# Side-chain replacements in a minibinder for a bacterial DUF5615 protein

The starting design was a 93-residue minibinder modelled against a bacterial DUF5615 domain-containing protein.

Target sequence: MSIKFLLDENIPYALIDLLESRGFTVMHLKRIGKGGIRNGEVYEFAEKNKMWIITRDADFQNIKKFNTYNVAGIILIKLTLTKTDYLLKSLKRFLDKYNDKLSEKRLIIVEDYVVRVY

Starting binder sequence: QYLGVEFNDDIQAEVKLEEEGDELTLTLILRSPNAKLVLQRISVAINVMIDIFANELGISKEEVLKKIKKMKRETRIEDGNLIIEIEIVVNIQ

Predicted structure:
């Protein structure tokens, strides 16, 4: 079964191409007409569809809230630079090195030098 | 409970979180043949450890800093690798 990603509205569309090139199924909230929905609604949509959430919103790092929802997982982007090119480079590195972390429900925080996994 | 810390650089990291009584202890061990790189990442490592405590306790980083009971750092060389072991103990209460 292919891993499914739900991209929060603030995630650049270029990440869709990267993820699809790696064999993943990808939805982007803005493309499906759900831009601007509340974080609880993002959790609910991801839970219903068994998706990994990719977001920059720090609200999603709350471990107790993460444990409340039966989502596939969360990748929180906490990079200091907002440029799309840097995000793509960081995510490529993550996918190349840490693909096995996607096999179980995890909260993953991607920072400039470090990846934290819960 | 799983807890993982992975550096992007040529640094191997091991992390252990232990709860004993009213204390929570986090140990982070960094290993690399590139001593300069490891030394450059000490502040990153400490900030990561503080963030982990904040997440585990559900409190702010500022509150974690007030709860620090001990902080130790040890440095050694083994087989051409620089090893830095950082231990931070916080009060849970």
């Amino acid at each position: 079964m292919s891993i499914k990603f739900l991209l929060d509205e603030n995630i650049p569309y270029a990440l869709i191409d990267l993820l699809e090139s790696r064999g993943f199924t990808v939805m982007h909230l803005k493309r499906i007409g759900k831009g601007g929905i509340r974080n609880g609604e993002v959790y609910e949509f991801a839970e219903k569809n068994k998706m990994w959430i990719i977001t920059r919103d720090a609200d999603f790092q709350n471990i107790k809230k993460f444990n409340t929802y039966n989502v596939a997982g969360i990748i929180l982007i906490k990079l200091t630079l907002t440029k799309t090119d840097y995000l793509l480079k960081s995510l490529k590195r993550f996918l190349d090195k840490y693909n096995d972390k996607l096999s179980e429900k995890r909260l993953i925080i991607v920072e400039d030098y470090v990846v934290r996994v819960y | 409970q799983y807890l993982g810390v992975e550096f992007n650089d040529d640094i191997q990291a091991e992390v252990k979180l232990e709860e004993e009584g009213d204390e929570l202890t986090l140990t982070l061990i960094l290993r690399s043949p590139n001593a300069k790189l490891v030394l450059q990442r000490i502040s990153v490592a400490i900030n990561v450890m503080i963030d982990i405590f904040a997440n585990e306790l559900g409190i702010s980083k500022e509150e974690v800093l007030k709860k620090i009971k001990k902080m130790k750092r040890e440095t050694r060389i083994e087989d051409g690798n620089l090893i830095i072991e950082i231990e931070i103990v916080v009060n849970i209460q």

The binder's first strand paired with an edge strand of the target, with backbone hydrogen bonds from binder Gly4, Glu6 and Asn8 to target Val117, Val115 and Tyr113, respectively. The binder's first helix lay alongside, where Arg41, Val44, Val48, Asp51 and Asn55 covered a stretch of the target running from Tyr113 to Tyr118 and Ile63.

Every structure described here, and every gain, loss or neutral effect, was computed rather than measured. Each variant was built on the best design so far, the current lead, and compared with it.

## 1. Phe7Tyr

The predicted consequence of Phe7Tyr for complex formation was a large loss. Binder Phe7, in the first strand, had packed against target Val114, and the variant could not be placed on the target with confidence. The added hydroxyl may have been too bulky or too polar for this hydrophobic contact. Phe7 was retained.

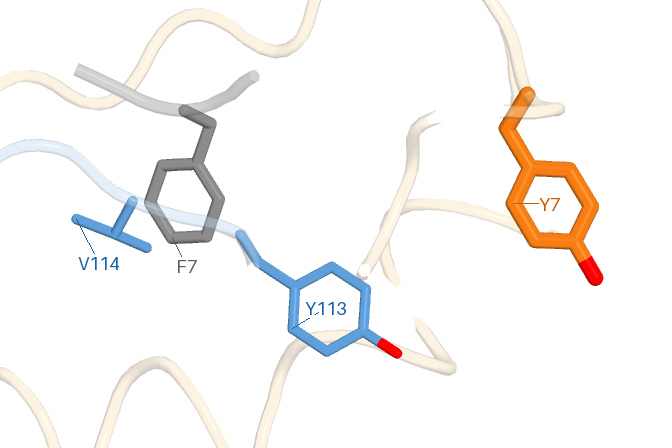
Phe7Tyr laid onto the earlier design's pose near target Tyr113 and Val114, with the old side chain gray, the new one orange and target residues blue. In every panel, a dashed line is a polar contact in that particular model; a bond that most other predictions lack is treated as absent in the text.

## 2. Gly4Glu

Gly4Glu appeared favorable to predicted binding. Binder Gly4 had offered only a backbone hydrogen bond to target Val117. Glutamate preserved that bond and added a salt bridge to target Lys101, while binder Tyr2 and Ile52 gained packing against target Tyr118 and Arg116, respectively. Charge pairing probably helped, as may the replacement of a flexible glycine within a strand. This variant became the current lead.

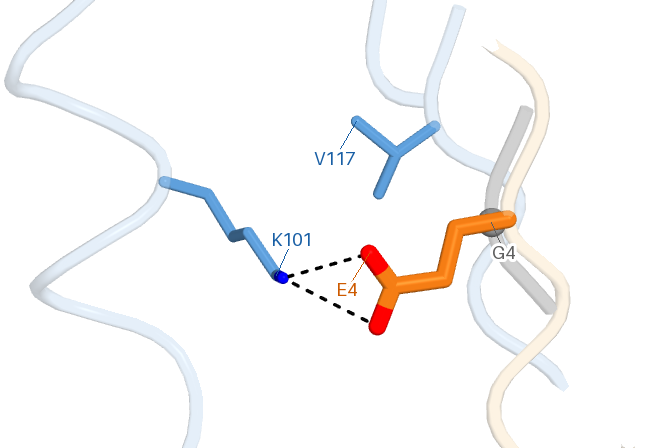
Gly4Glu with target Lys101 and Val117.

## 3. Ile52Val

With Ile52Val, modelled binding held steady. Binder Ile52, in the first helix, had rested against target Arg116, whereas the shorter valine only grazed Arg116 and Tyr118. Binder Glu6 also gained a hydrogen bond to target Tyr98. Either the lost packing mattered little or the new bond offset it. The lead kept Ile52.

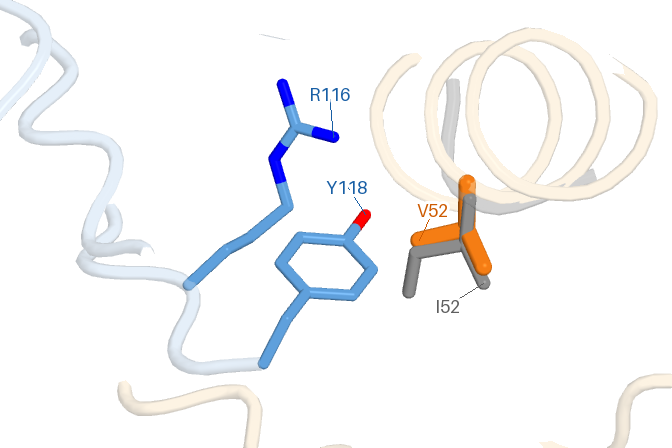
Ile52Val with target Arg116 and Tyr118.

## 4. Arg41Lys

With Arg41Lys, the binder was expected to bind less tightly. Both side chains packed against target Tyr113 from the binder's first helix, so the contacts did not explain the difference. Arginine's flat guanidinium group may suit an aromatic ring better than lysine's small terminal amine. Arg41 stayed.

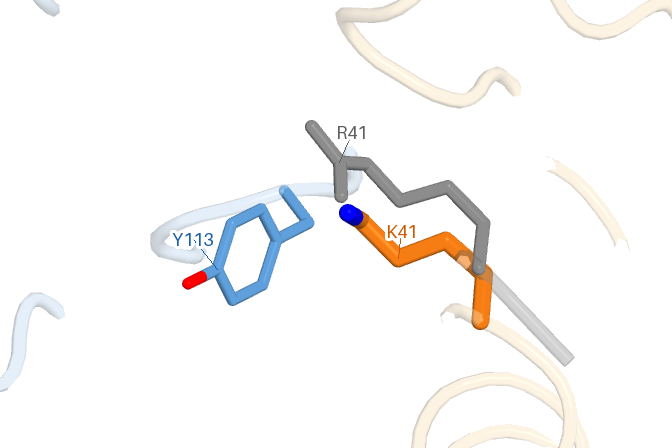
Arg41Lys with target Tyr113.

## 5. Glu6Asp

Introducing Glu6Asp was predicted to make binding much weaker. Binder Glu6 had packed against target Tyr98 while its backbone paired with target Val115, but no reliable pose emerged with aspartate. Its shorter reach and poor strand propensity were possible causes. The replacement was discarded.

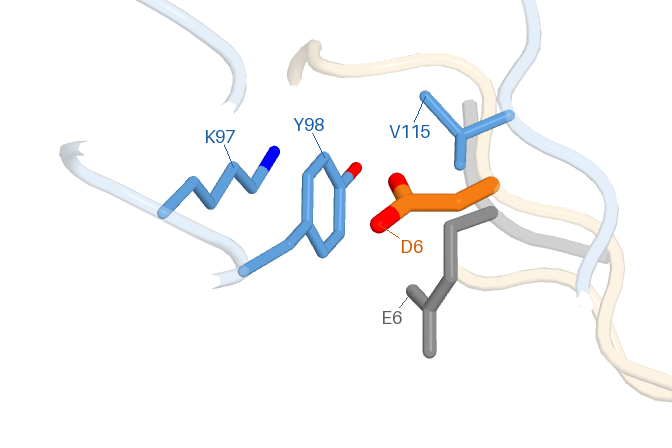
Glu6Asp laid onto the earlier design's pose near target Lys97, Tyr98 and Val115.

## 6. Asp51Gln

For Asp51Gln, the computed effect on complex formation was a loss. In the lead, Asp51 on the binder's first helix formed salt bridges with target Lys78 and Arg116, although it also lay near the like charge of target Glu111. Glutamine still packed against Arg116 but reduced both bridges to neutral hydrogen bonds. The two attractions apparently outweighed the one repulsion, and Asp51 was kept.

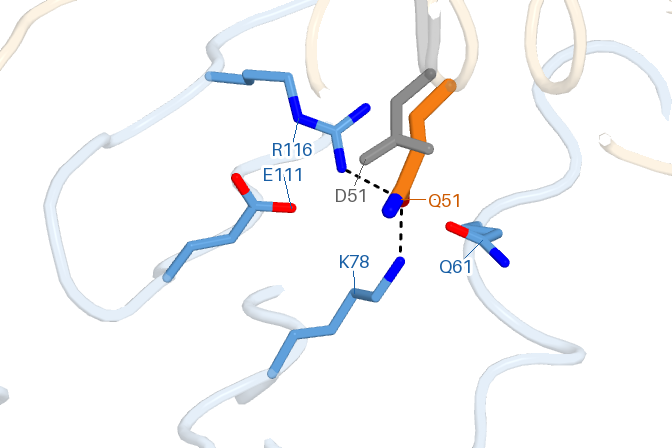
Asp51Gln with target Gln61, Lys78, Glu111 and Arg116.

## 7. Val5Gln

In the current lead, Val5Gln seemed highly unfavorable to predicted binding. Binder Val5 had made only glancing contact with target Val114, Val115 and Arg116, yet the variant had no dependable bound pose. Such light contact hardly accounted for the loss. A branched, hydrophobic residue may instead have been needed to hold the pairing strand in shape. Val5 remained.

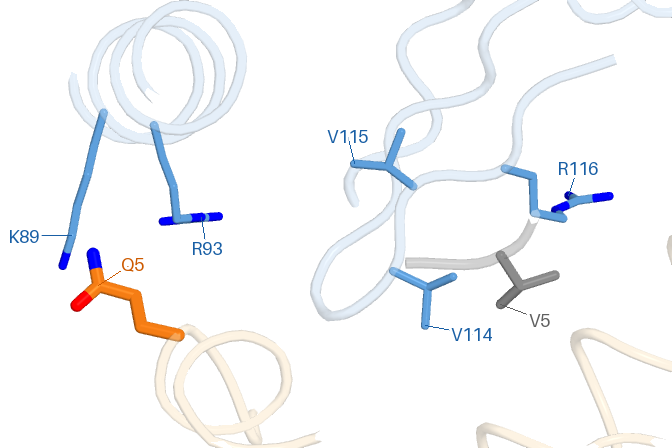
Val5Gln laid onto the earlier design's pose near target Lys89, Arg93, Val114, Val115 and Arg116.

## 8. Glu6Phe and Asp9Glu

With Glu6Phe and Asp9Glu together, modelled binding improved. Binder Phe6 kept the backbone bond to target Val115 and extended its packing from target Tyr98 to Lys101 and Val117. Position 9, in a binder loop, only brushed target Tyr113 before and after. Binder Val5 settled against target Val114, while binder Tyr2 lost packing on target Arg106 and Val117.

The broader nonpolar contact at position 6 was a plausible explanation, but this comparison could not separate the two replacements. Both were carried forward in the new lead.

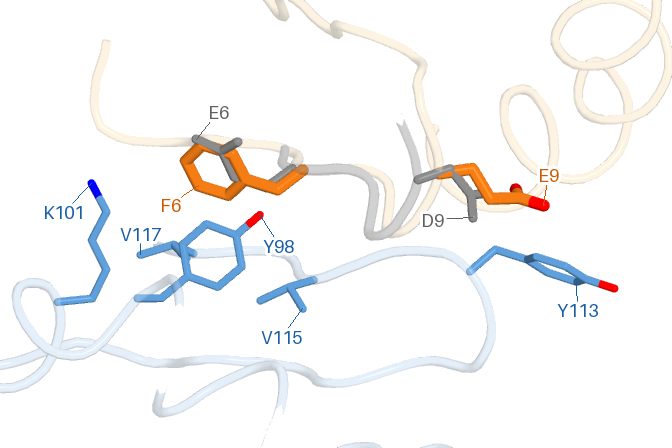
Glu6Phe and Asp9Glu with target Tyr98, Lys101, Tyr113, Val115 and Val117.

## 9. Phe6Asp

Phe6Asp was expected to make the binder hold less tightly. Aspartate kept the backbone pairing and the packing on target Tyr98, and added a hydrogen bond to Tyr98 and a salt bridge to target Lys97. However, it no longer covered target Lys101 or Val117. Binder Tyr2 regained contacts nearby, while binder Val5 lost its packing on target Val114.

Unlike in variant 5, which lacked binder Glu9, aspartate yielded a pose here. It nevertheless fell short both times, suggesting that a short, charged side chain suited this position poorly. Phe6 was retained.

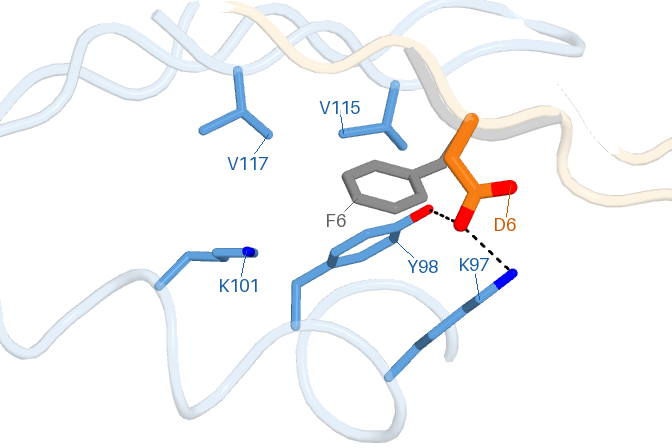
Phe6Asp with target Lys97, Tyr98, Lys101, Val115 and Val117.

## 10. Tyr2Phe and Asp51Pro

Adding Tyr2Phe and Asp51Pro made predicted binding much weaker. In the binder's N-terminal loop, Phe2 packed against target Arg106, which Tyr2 had only skimmed. Binder Pro51 gave up the salt bridges to target Lys78 and Arg116 and scarcely reached Arg116. Because proline also disrupts helices, it was the likelier cause, although neither replacement was tested alone. Both were dropped.

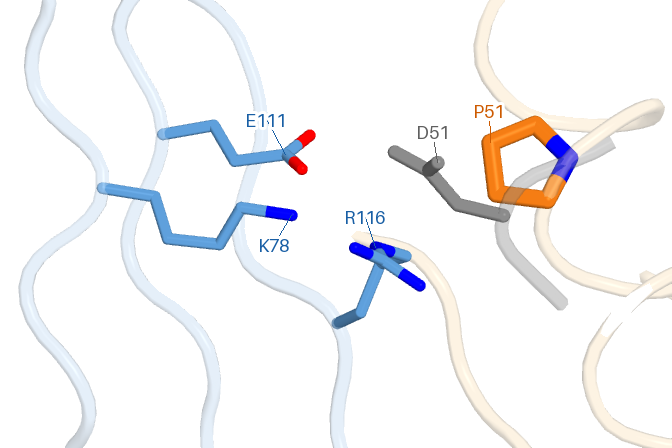
Asp51Pro with target Lys78, Glu111 and Arg116.

## 11. Glu9Arg

The modelled consequence of Glu9Arg was a loss in complex formation. Binder Glu9 had lightly touched target Tyr113, and arginine found no stable partner. Binder Tyr2 gained contacts, but binder Val5 and Asn8 lost their packing on target Val114 and Arg93, respectively. A positive charge may have been unwelcome near the target's basic residues. The lead kept Glu9.

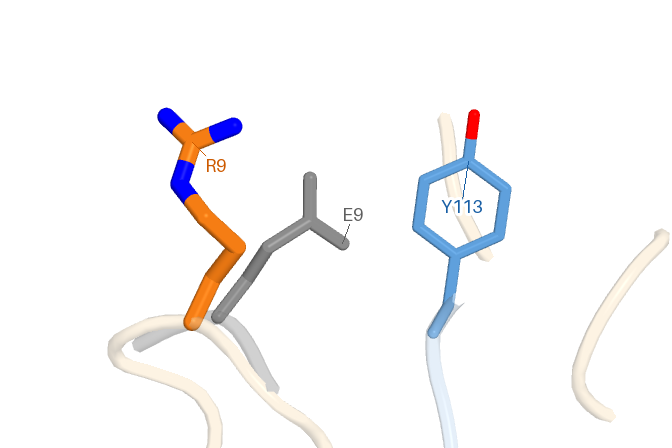
Glu9Arg with target Tyr113.

## 12. Glu9Lys

Glu9Lys appeared unfavorable to computed binding. Lysine traded the faint contact with target Tyr113 for an equally faint one with target Lys97. Binder Tyr2 again gained packing, and binder Val5 and Asn8 lost the same contacts as with arginine. Similar results from two basic residues supported an electrostatic explanation, even without close contact. Glu9 was again retained.

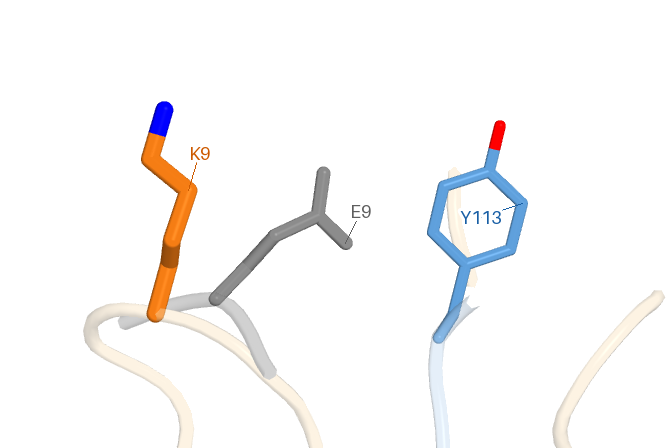
Glu9Lys with target Tyr113.

## 13. Leu3Glu and Glu4Ile

With Leu3Glu and Glu4Ile, predicted binding weakened sharply. Binder Leu3 had packed against target Tyr118. In the variant, Glu3 instead took over Glu4's salt bridge to target Lys101 and backbone bond to target Val117. Binder Ile4 moved onto target Val114, binder Val5 paired with target Val115, and binder Phe6 left target Tyr98 and Lys101.

The strand had thus slipped by one residue, perhaps following the relocated glutamate. The individual contributions were unresolved, and neither replacement was kept.

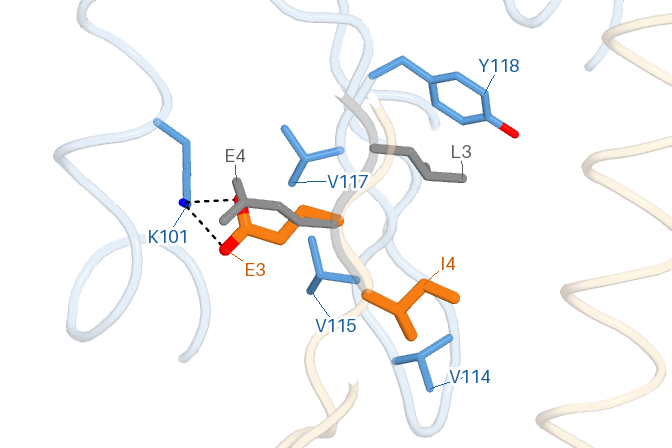
Leu3Glu and Glu4Ile with target Lys101, Val114, Val115, Val117 and Tyr118.

## 14. Val5Asp and Asn8Gln

With Val5Asp and Asn8Gln, the binder was expected to bind far less tightly. Binder Val5 had packed against target Val114. Binder Asn8, just beyond the strand, had packed against target Arg93 and Tyr113 and hydrogen-bonded to the backbone of target Asp112 and Tyr113. The variant gave no trustworthy pose. A polar residue at position 5 could have been sufficient, as in variant 7, so the effect of Gln8 remained unknown. The lead was unchanged.

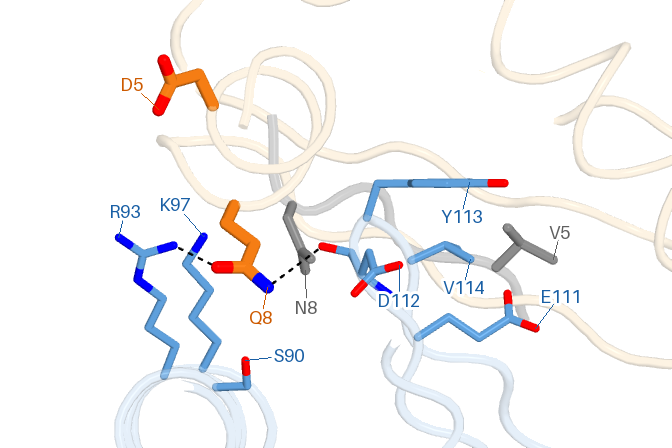
Val5Asp and Asn8Gln with target Ser90, Arg93, Lys97, Glu111, Asp112, Tyr113 and Val114.

## 15. Val44Trp

Introducing Val44Trp made modelled binding much weaker. Valine on the binder's first helix had packed against target Tyr113, and tryptophan also reached target Glu111 and Asp112. Binder Asp51 gained packing on target Arg116, but binder Val48 lost its packing on target Val114. The large ring may have pushed the helix out of its close fit while covering acidic groups that favor water. Val44 stayed.

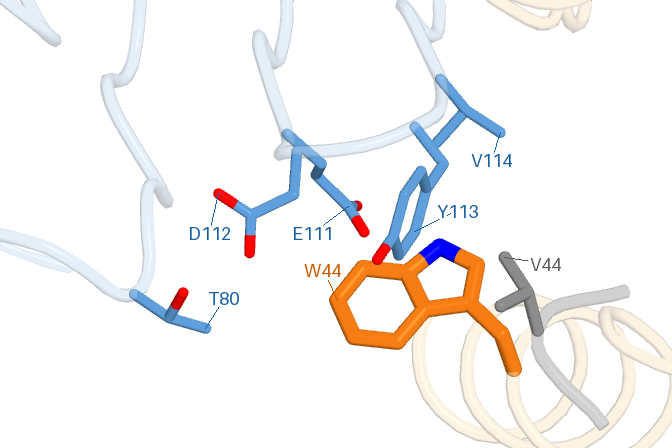
Val44Trp with target Thr80, Glu111, Asp112, Tyr113 and Val114.

## 16. Arg41Leu

For Arg41Leu, the predicted effect on complex formation was a large loss. Leucine still packed against target Tyr113. However, binder Val5 lost its packing on target Val114, and binder Asn8 lost both its packing on target Arg93 and its bond to the backbone of target Asp112. Together with the lysine result, this suggested that arginine's length, charge and flat end all helped seat this part of the interface. Arg41 was retained.

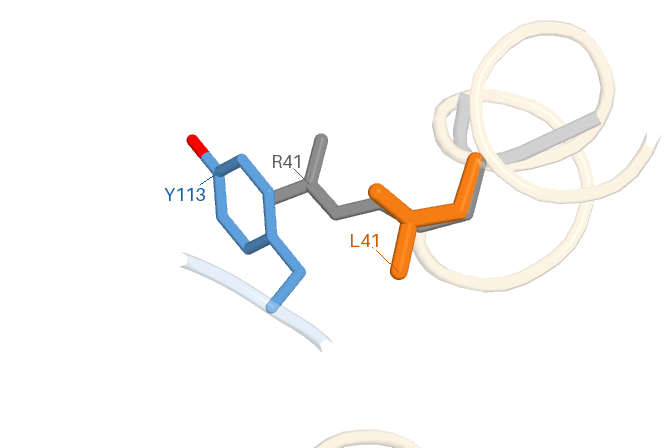
Arg41Leu with target Tyr113.

## 17. Phe6Ile

Phe6Ile seemed inconsequential for predicted binding. Isoleucine kept the packing on target Tyr98 and the backbone bond to target Val115, but lost contact with target Lys101 and Val117. Binder Tyr2 regained packing on target Arg106 and Val117. A hydrophobic residue that favors strands therefore appeared sufficient, without an aromatic ring. The lead kept Phe6.

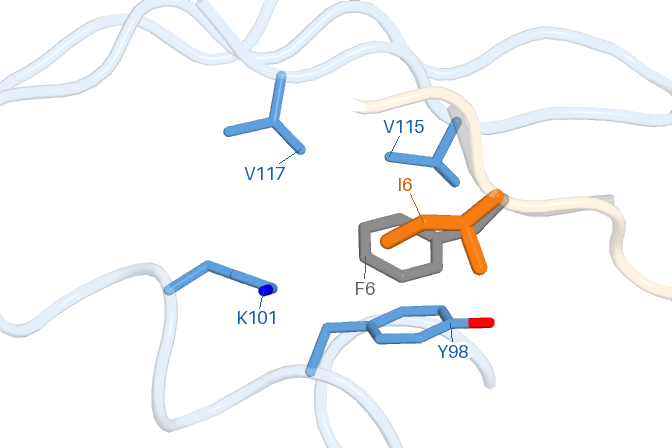
Phe6Ile with target Tyr98, Lys101, Val115 and Val117.

## 18. Asn55Leu

With Asn55Leu, computed binding improved. In the lead, Asn55 on the binder's first helix packed only against target Ile63, whereas leucine engaged both Ile63 and Tyr118. Target Arg106 gained a hydrogen bond to the backbone of binder Tyr2 and a salt bridge to binder Glu4, although binder Asp51 lost its bridge to target Lys78. Leucine probably matched this nonpolar patch better than an amide did, and it also favors helices. The variant became the current lead.

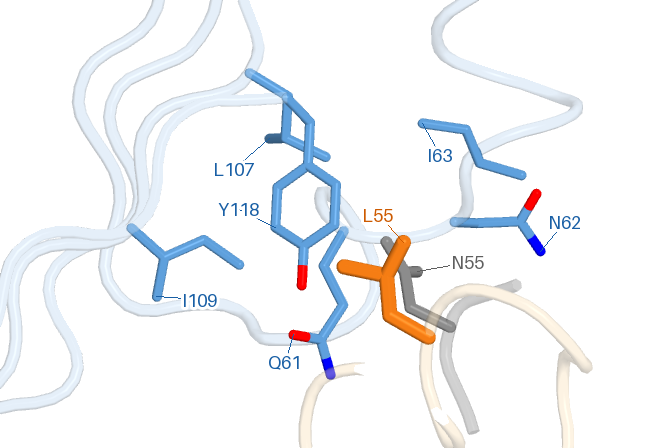
Asn55Leu with target Gln61, Asn62, Ile63, Leu107, Ile109 and Tyr118.

## 19. Thr75Ser

With Thr75Ser, the binder was expected to bind about as tightly as before. This position in the binder's fourth strand made no lasting target contact with either residue, consistent with a neutral effect from removing a methyl group. Thr75 was kept.

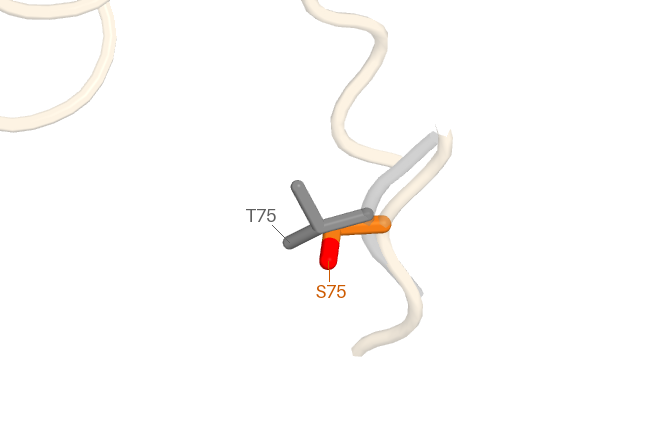
Thr75Ser, with no target residue close enough to be drawn.

## The best design

Variant 18 was the best overall, carrying Gly4Glu, Glu6Phe, Asp9Glu and Asn55Leu. Its interface was modelled with confidence, and its predicted binding was far better than that of the starting design.

Final binder sequence: QYLEVFFNEDIQAEVKLEEEGDELTLTLILRSPNAKLVLQRISVAINVMIDIFALELGISKEEVLKKIKKMKRETRIEDGNLIIEIEIVVNIQ

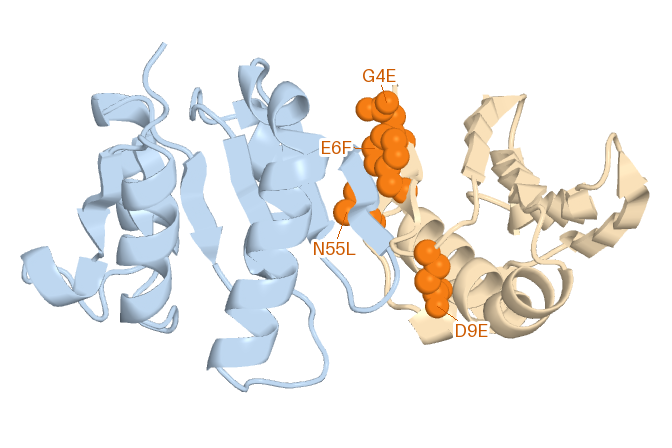
The whole final complex, with the target pale blue, the binder pale orange and side chains that differ from the start shown as orange spheres.

## What the target wants from a binder

The predictions favored a binder strand held in register with the target's edge, through backbone bonds from binder positions 4, 6 and 8 to target Val117, Val115 and Tyr113. Along the binder strand, they favored glutamate at position 4 for target Lys101 and Arg106, phenylalanine or isoleucine at position 6 for target Tyr98, and Val5 and Phe7 against target Val114. Binder Leu3 and Asn8 supplied flanking contacts, though neither was varied alone. At binder position 9, an acidic residue was preferred to a basic one.

On the binder helix, the models favored Arg41 and a compact Val44 against target Tyr113, and Leu55 against target Ile63 and Tyr118. Binder Val48, never varied, packed against target Val114 and Arg116. Aspartate was preferred to glutamine at binder position 51, although its salt bridges did not persist in the final model. Binder positions 52 and 75 tolerated slightly smaller residues.

The predictions argued against polar residues at binder position 5, aspartate at 6, tyrosine at 7, lysine or leucine at 41, and tryptophan at 44. Paired replacements also cautioned against proline within the helix and against moving the glutamate from position 4 to 3. Additional contacts were not enough to improve predicted binding when they came at the expense of the existing strand and helix fit.